Side-chain swaps in a minibinder against a DUF4177 protein

The target was a DUF4177 domain-containing protein from Eubacteriales.

Target sequence: MTYKTIVIDQVKKAKKLAMEIENKANEMAKSDWELVTFSTVASGKAVLVFRTQNDAAAEPEKEETPATKENDGTEK

Starting minibinder sequence: MSEDERLAMLQFDINARISSFLRRRMREDPGISEGRLRRELERFGRRLVKEVAAAGGANPEMREFLEEFRKFFVRIVVRQAIKRRS

A model of the two together, with the target as the first chain:
Amino acid sequence: MTYKTIVIDQVKKAKKLAMEIENKANEMAKSDWELVTFSTVASGKAVLVFRTQNDAAAEPEKEETPATKENDGTEK
Amino acid sequence: MSEDERLAMLQFDINARISSFLRRRMREDPGISEGRLRRELERFGRRLVKEVAAAGGANPEMREFLEEFRKFFVRIVVRQAIKRRS
Repeated sequence: MTYKTIVIDQVKKAKKLAMEIENKANEMAKSDWELVTFSTVASGKAVLVFRTQNDAAAEPEKEETPATKENDGTEK
Repeated sequence: MSEDERLAMLQFDINARISSFLRRRMREDPGISEGRLRRELERFGRRLVKEVAAAGGANPEMREFLEEFRKFFVRIVVRQAIKRRS
């Protein structure tokens, strides 16, 4: 399972920012990325966290589902 | 701590708990309809925002902001969950 962070910037109004978040989530869904969470931050910014399962199935017993920590799963 | 940082922390907390609730419901009832799942998450989310806002001393503007973005989050994650199920 892989995570990706996207930052939305330059949007000053809350309603417009919410629309941008939804538009981005719909766009990412086309590539099999799911929105995990988001948070609005200062200056009309939002941080979005996405997740995909494209690498979740690979490893034998070393990588547990759900994985405890991804950085621990990179070594044998 | 700035009001923006506090708002961000509250949003992360709310969204995480909504996501946990959604995963549990989908596991308990794999065939749950989109409409029912959305209704349950909206009910849970409204209660959650009320609790978090009260505990955090949120003013009316912050409370309203949390409500609006919670609605968007619920709509997005429900649609994603149903689409992924097949």

All structures and changes in binding described here were predicted by computer, and none was measured.

The first variant carried E40D, in the binder's second helix, where Glu40 had no lasting contact with the target. Under this swap, the predicted affinity hardly moved. Asp40 also stayed clear of the target, so shortening the side chain while keeping its charge probably mattered little. The starting design remained the template, the best design so far and the basis for the next swap.

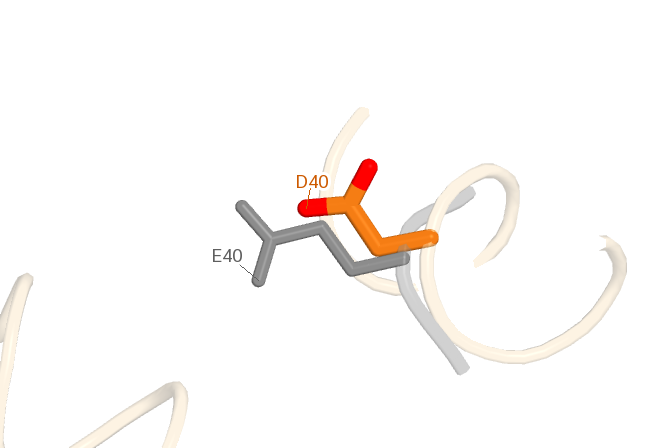
E40D is shown with the old side chain in gray and the new in orange; target residues, blue in other close-ups, are too distant to be drawn. Throughout, dashed lines are the polar contacts of just the one model drawn; some don't hold up in repeat predictions, and the text doesn't count them.

Q80N shortened Gln80 in the binder's third helix, which lay against target Glu34 and Leu35 and hydrogen-bonded to the Leu35 backbone. This swap impaired predicted binding, and the variant could not be placed reliably on the target. Asparagine keeps the amide but is one methylene shorter, and may have been unable to reach the backbone.

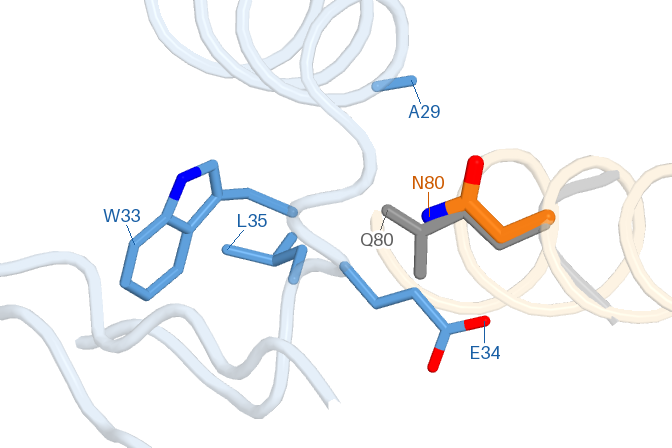
Q80N is overlaid on the template's pose, beside target Ala29, Trp33, Glu34 and Leu35.

A8V enlarged Ala8 in the binder's first helix, whose backbone hydrogen-bonded to target Ser39. The swap weakened modelled binding. No dependable arrangement of the complex emerged, but a branched side chain could plausibly crowd a spot where the helix ran so close to the target strand.

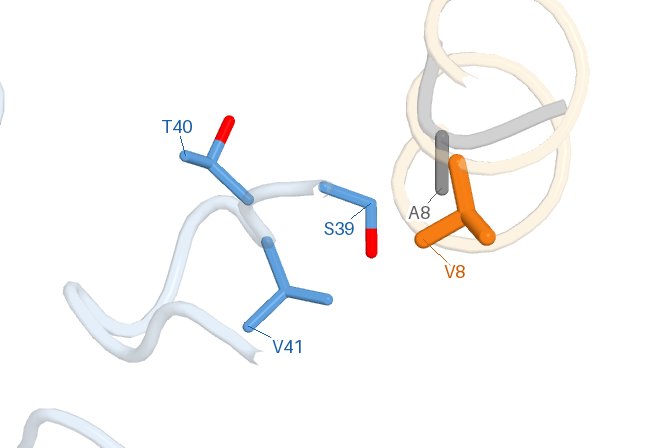
A8V is shown with target Ser39, Thr40 and Val41.

S19F replaced a first-helix serine that only grazed target Val36. Given this swap, predicted binding dropped. The binder's position became uncertain, which left the cause open, though there may have been too little room for an aromatic ring.

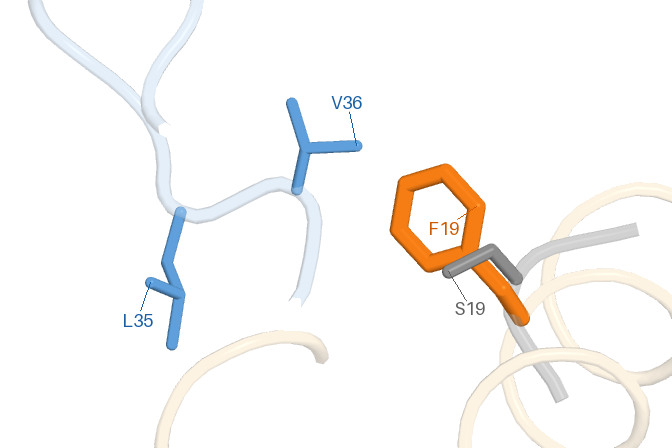
S19F is shown with target Leu35 and Val36.

Q11L and F69I came together. Binder Gln11, in the first helix, touched target Thr40 and hydrogen-bonded to its side chain and backbone, while Phe69, in the third, rested on target Ala14, Ala18, Ile21, Phe38 and Thr40. In this variant, the computed interaction was weakened, and no trustworthy binding geometry was found. Leucine cannot make glutamine's side-chain hydrogen bonds and isoleucine lacks phenylalanine's reach, so either swap could have been responsible.

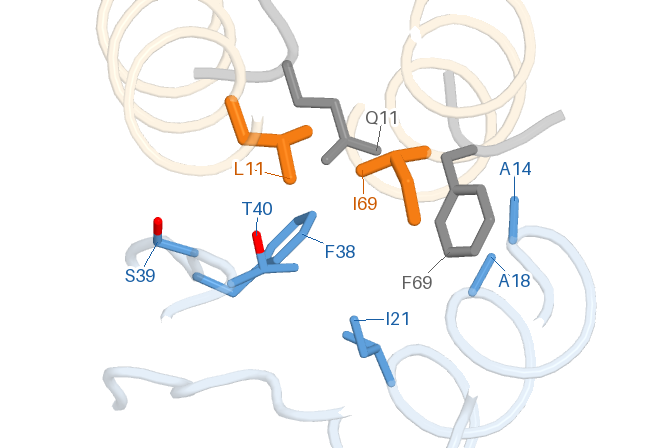
Q11L and F69I are shown with target Ala14, Ala18, Ile21, Phe38, Ser39 and Thr40.

F12L changed binder Phe12, a first-helix residue lying over target Thr37 and Ser39. The prediction came out better. Leu12 kept only the Ser39 contact, and binder Asp4 lost touch with target Ala42, so the contacts did not explain the gain. This variant became the template.

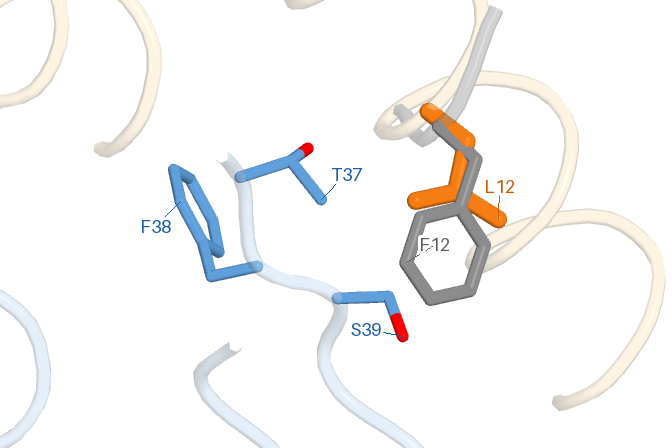
F12L is shown with target Thr37, Phe38 and Ser39.

Q80N was then tried on the new template, where binder Gln80 still touched target Glu34 and Leu35 and bonded to the Leu35 backbone. Under the swap, predicted affinity moved downward, again without a reliable placement. The same result in both backgrounds suggested that the amide needed glutamine's full length.

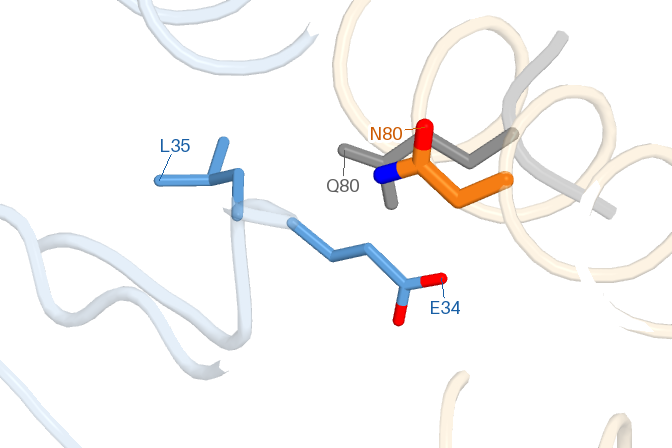
Q80N is shown with target Glu34 and Leu35.

F73Q replaced a third-helix ring that sat against target Leu35 and Phe38. The swap was notable for severely impairing predicted binding. Gln73 could not be located on the target with confidence. A polar amide was probably a poor substitute on this nonpolar patch, where it would shed water without finding good hydrogen-bond partners.

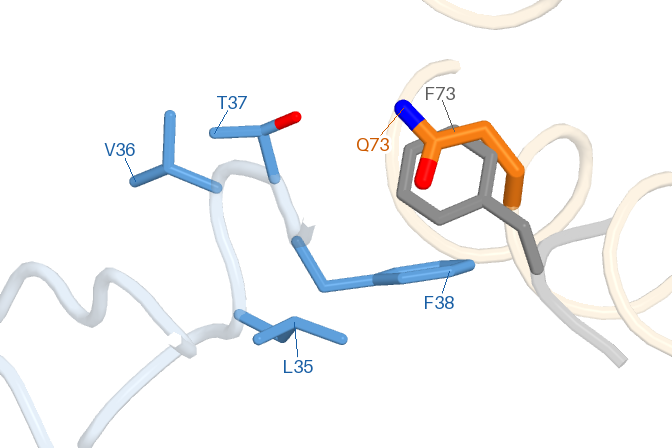
F73Q is shown with target Leu35, Val36, Thr37 and Phe38.

R84I altered the end of the third helix, where binder Arg84 leaned on target Glu34 and formed a salt bridge with it, close to the like charge of target Arg51. The swap weakened computed binding. Ile84 still touched Glu34, and binder Asp4 regained contact with target Ala42, but the salt bridge was gone. That attraction apparently outweighed any repulsion from Arg51.

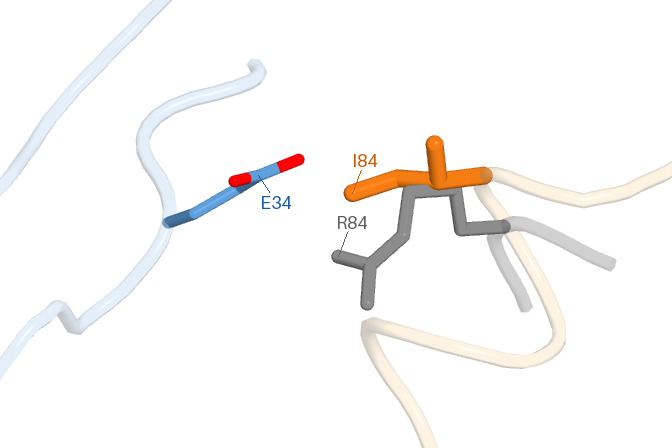
R84I is shown with target Glu34.

L7Q and F69M were made together. Binder Leu7, in the first helix, merely brushed target Thr40, while Phe69 covered target Ala14, Leu17, Ala18, Ile21, Phe38 and Thr40. Given both swaps, predicted binding rose. Gln7 lay against target Thr40 and Val41 and hydrogen-bonded to Thr40 and the Ala42 backbone, while Met69 kept the ring's partners except Leu17 and Ile21.

Elsewhere in the binder, Asp4 and Ala8 gained hydrogen bonds to the target backbone at Ala42 and Thr40, respectively. Binder Gln11 traded its bond to the Thr40 backbone for contact with Phe38, and Arg84 stopped leaning on target Glu34. Better hydrogen bonding along the strand may have helped, but neither swap could be credited alone. Both entered the template.

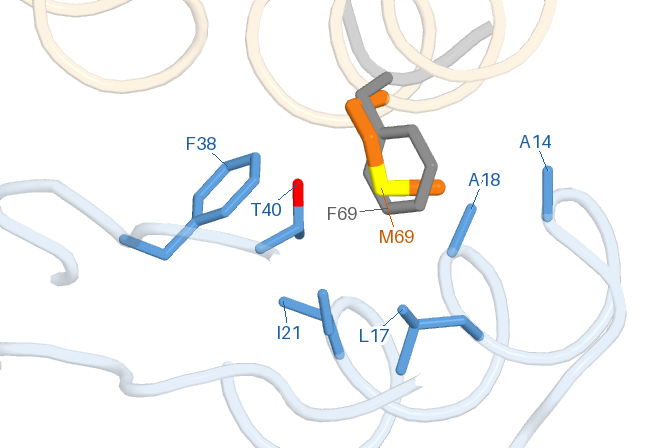
F69M is shown with target Ala14, Leu17, Ala18, Ile21, Phe38 and Thr40.

L12W enlarged binder Leu12, which touched target Ser39. In this variant, the predicted interaction was preserved at about the same strength. Trp12 spread over target Thr37, Phe38 and Ser39, binder Gln7 came against target Ala42, and the backbone of binder Ala8 bonded to Ser39. The site seemed to tolerate bulk without rewarding it, and the template kept leucine.

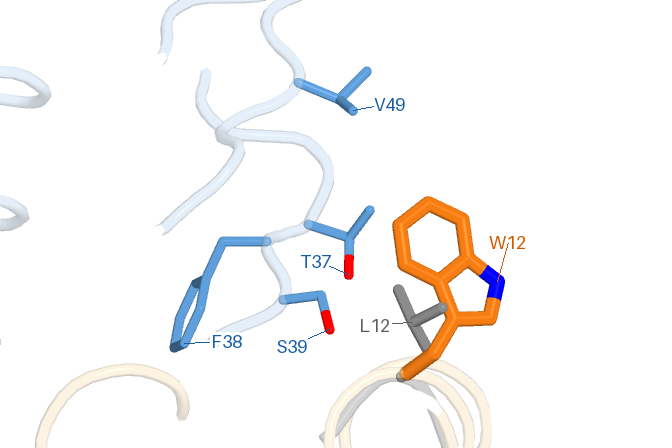
L12W is shown with target Thr37, Phe38, Ser39 and Val49.

N15Y and F65Y changed the first and third helices. Binder Asn15 touched target Phe38 and hydrogen-bonded to its backbone and to Thr37, while Phe65 rested on target Ala14, Leu17 and Thr40. The prediction came out far worse, with no credible placement of the binder. Tyrosine may have disrupted the bonds at position 15 or pushed a hydroxyl into nonpolar surroundings at 65, but the effects could not be separated.

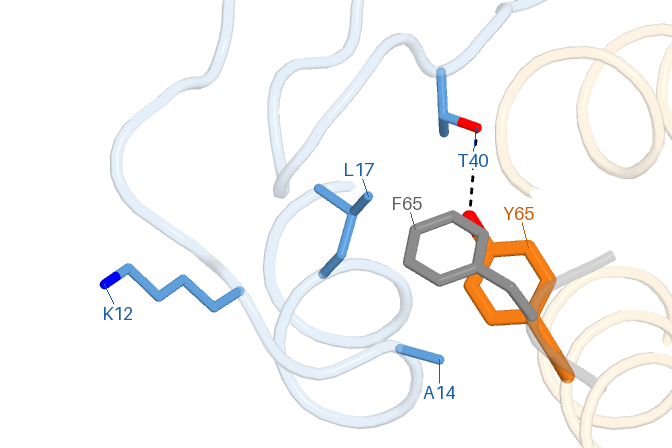
F65Y is shown with target Lys12, Ala14, Leu17 and Thr40.

M69S and R79S both shortened third-helix side chains. Binder Met69 touched target Ala14, Ala18, Phe38 and Thr40, and Arg79 hydrogen-bonded to target Asn26. Under these swaps, modelled affinity moved downward. Ser69 reached only Phe38, and Ser79 had no persistent partner. The cost could have come from thinner nonpolar packing, the missing hydrogen bond, or both.

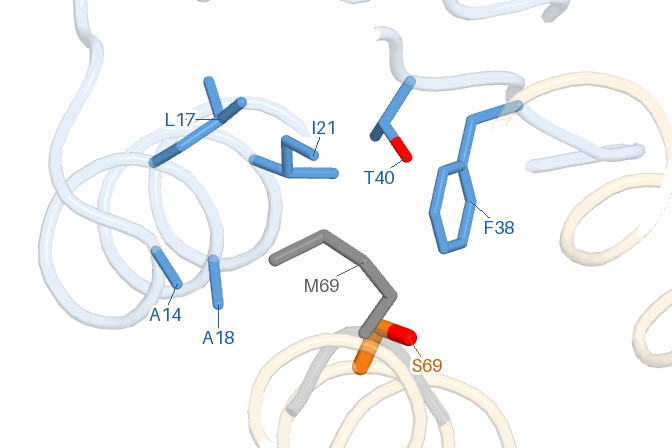
M69S is shown with target Ala14, Leu17, Ala18, Ile21, Phe38 and Thr40.

E68I replaced a third-helix glutamate that lay against target Ala14. The swap was notable for greatly improving predicted binding. Ile68 touched the same alanine, binder Phe72 gained contact with target Met19, and the backbone of binder Ala8 bonded to target Ser39. Meanwhile, binder Asp4 let go of target Val41 and Ala42, and Gln7 kept only its hydrogen bond to target Thr40. A hydrocarbon probably suited alanine's methyl group better than a carboxylate, which is costly to shield from water. This variant became the template.

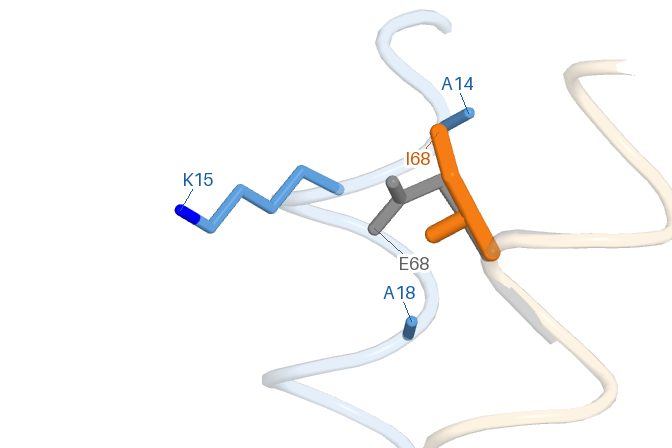
E68I is shown with target Ala14, Lys15 and Ala18.

Q7E was paired with I76L. Binder Gln7 hydrogen-bonded to target Thr40, and Ile76, in the third helix, sat among target Ile21, Glu22, Ala25 and Leu35. The pair sharply weakened predicted binding. Glu7 kept the hydrogen bond, but Leu76 lost Ile21 and Leu35. Binder Phe72 also left target Met19, and Gln11 exchanged its contact with target Phe38 for a bond to Thr40. Leucine's different branching may have loosened the fit, although the new charge at position 7 could also have contributed.

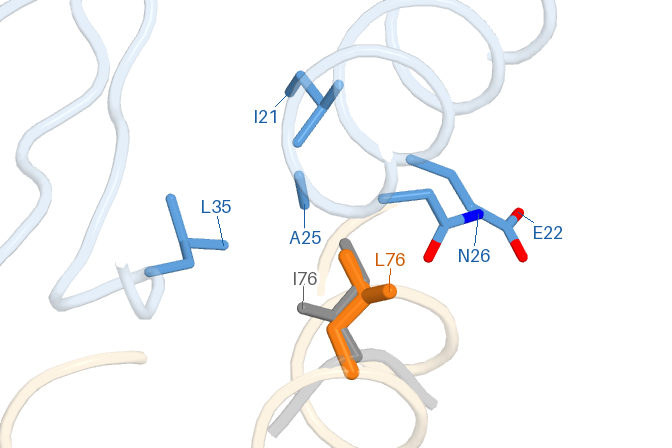
I76L is shown with target Ile21, Glu22, Ala25, Asn26 and Leu35.

Q11E and I68V altered binder Gln11, which touched target Phe38, and Ile68, which touched target Ala14. Given these swaps, computed binding dropped. Glu11 lay against target Thr40 and bonded to its side chain and backbone, while Val68 still met Ala14. Partial burial of a charge, or valine's smaller nonpolar surface, may have outweighed the added bonds.

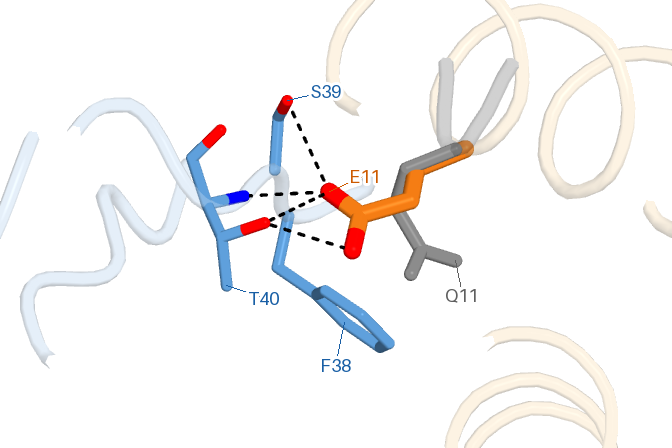
Q11E is shown with target Phe38, Ser39 and Thr40.

The best design overall carried L7Q, F12L, E68I and F69M. It was predicted to bind far better than the starting design, and its interface was modelled with confidence.

Final sequence: MSEDERQAMLQLDINARISSFLRRRMREDPGISEGRLRRELERFGRRLVKEVAAAGGANPEMREFLEIMRKFFVRIVVRQAIKRRS

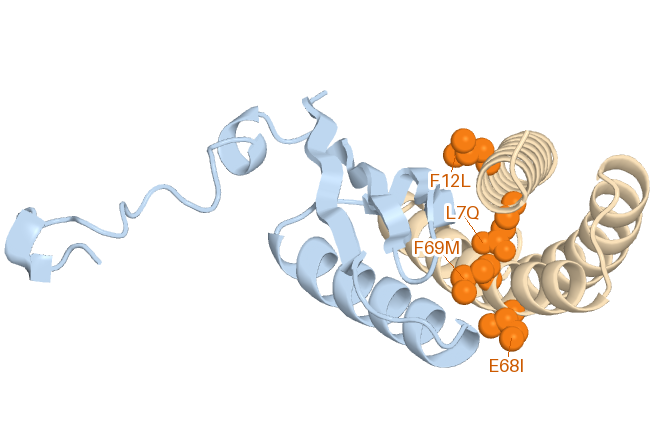
The final complex is shown with the target in pale blue, the binder in pale orange and the side chains that differ from the start as orange spheres.

The predictions favored a binder whose third helix laid nonpolar side chains across the target's helix and the adjoining Leu35 and Phe38. Binder Phe65, Ile68, Met69, Phe72, Phe73 and Ile76 formed that face, with the clearest evidence for isoleucine over glutamate at 68 and phenylalanine over glutamine at 73. At its edge, they favored a glutamine at 80 long enough to reach the target backbone and an arginine at 84 to pair with target Glu34. Binder Arg75 paired with target Glu22 but was never varied.

Along the target strand from Thr37 to Thr40, the favored first helix offered neutral amides at 7, 11 and 15, a small alanine at 8, and leucine at 12, where tryptophan did about as well. Single swaps argued against added bulk at 8 or 19, a polar group at 73, a shorter amide at 80 and loss of the charge at 84. Paired swaps cautioned, less conclusively, against acids at 7 or 11, leucine at 11 or 76, tyrosine at 15 or 65, and shorter side chains at 68, 69 or 79.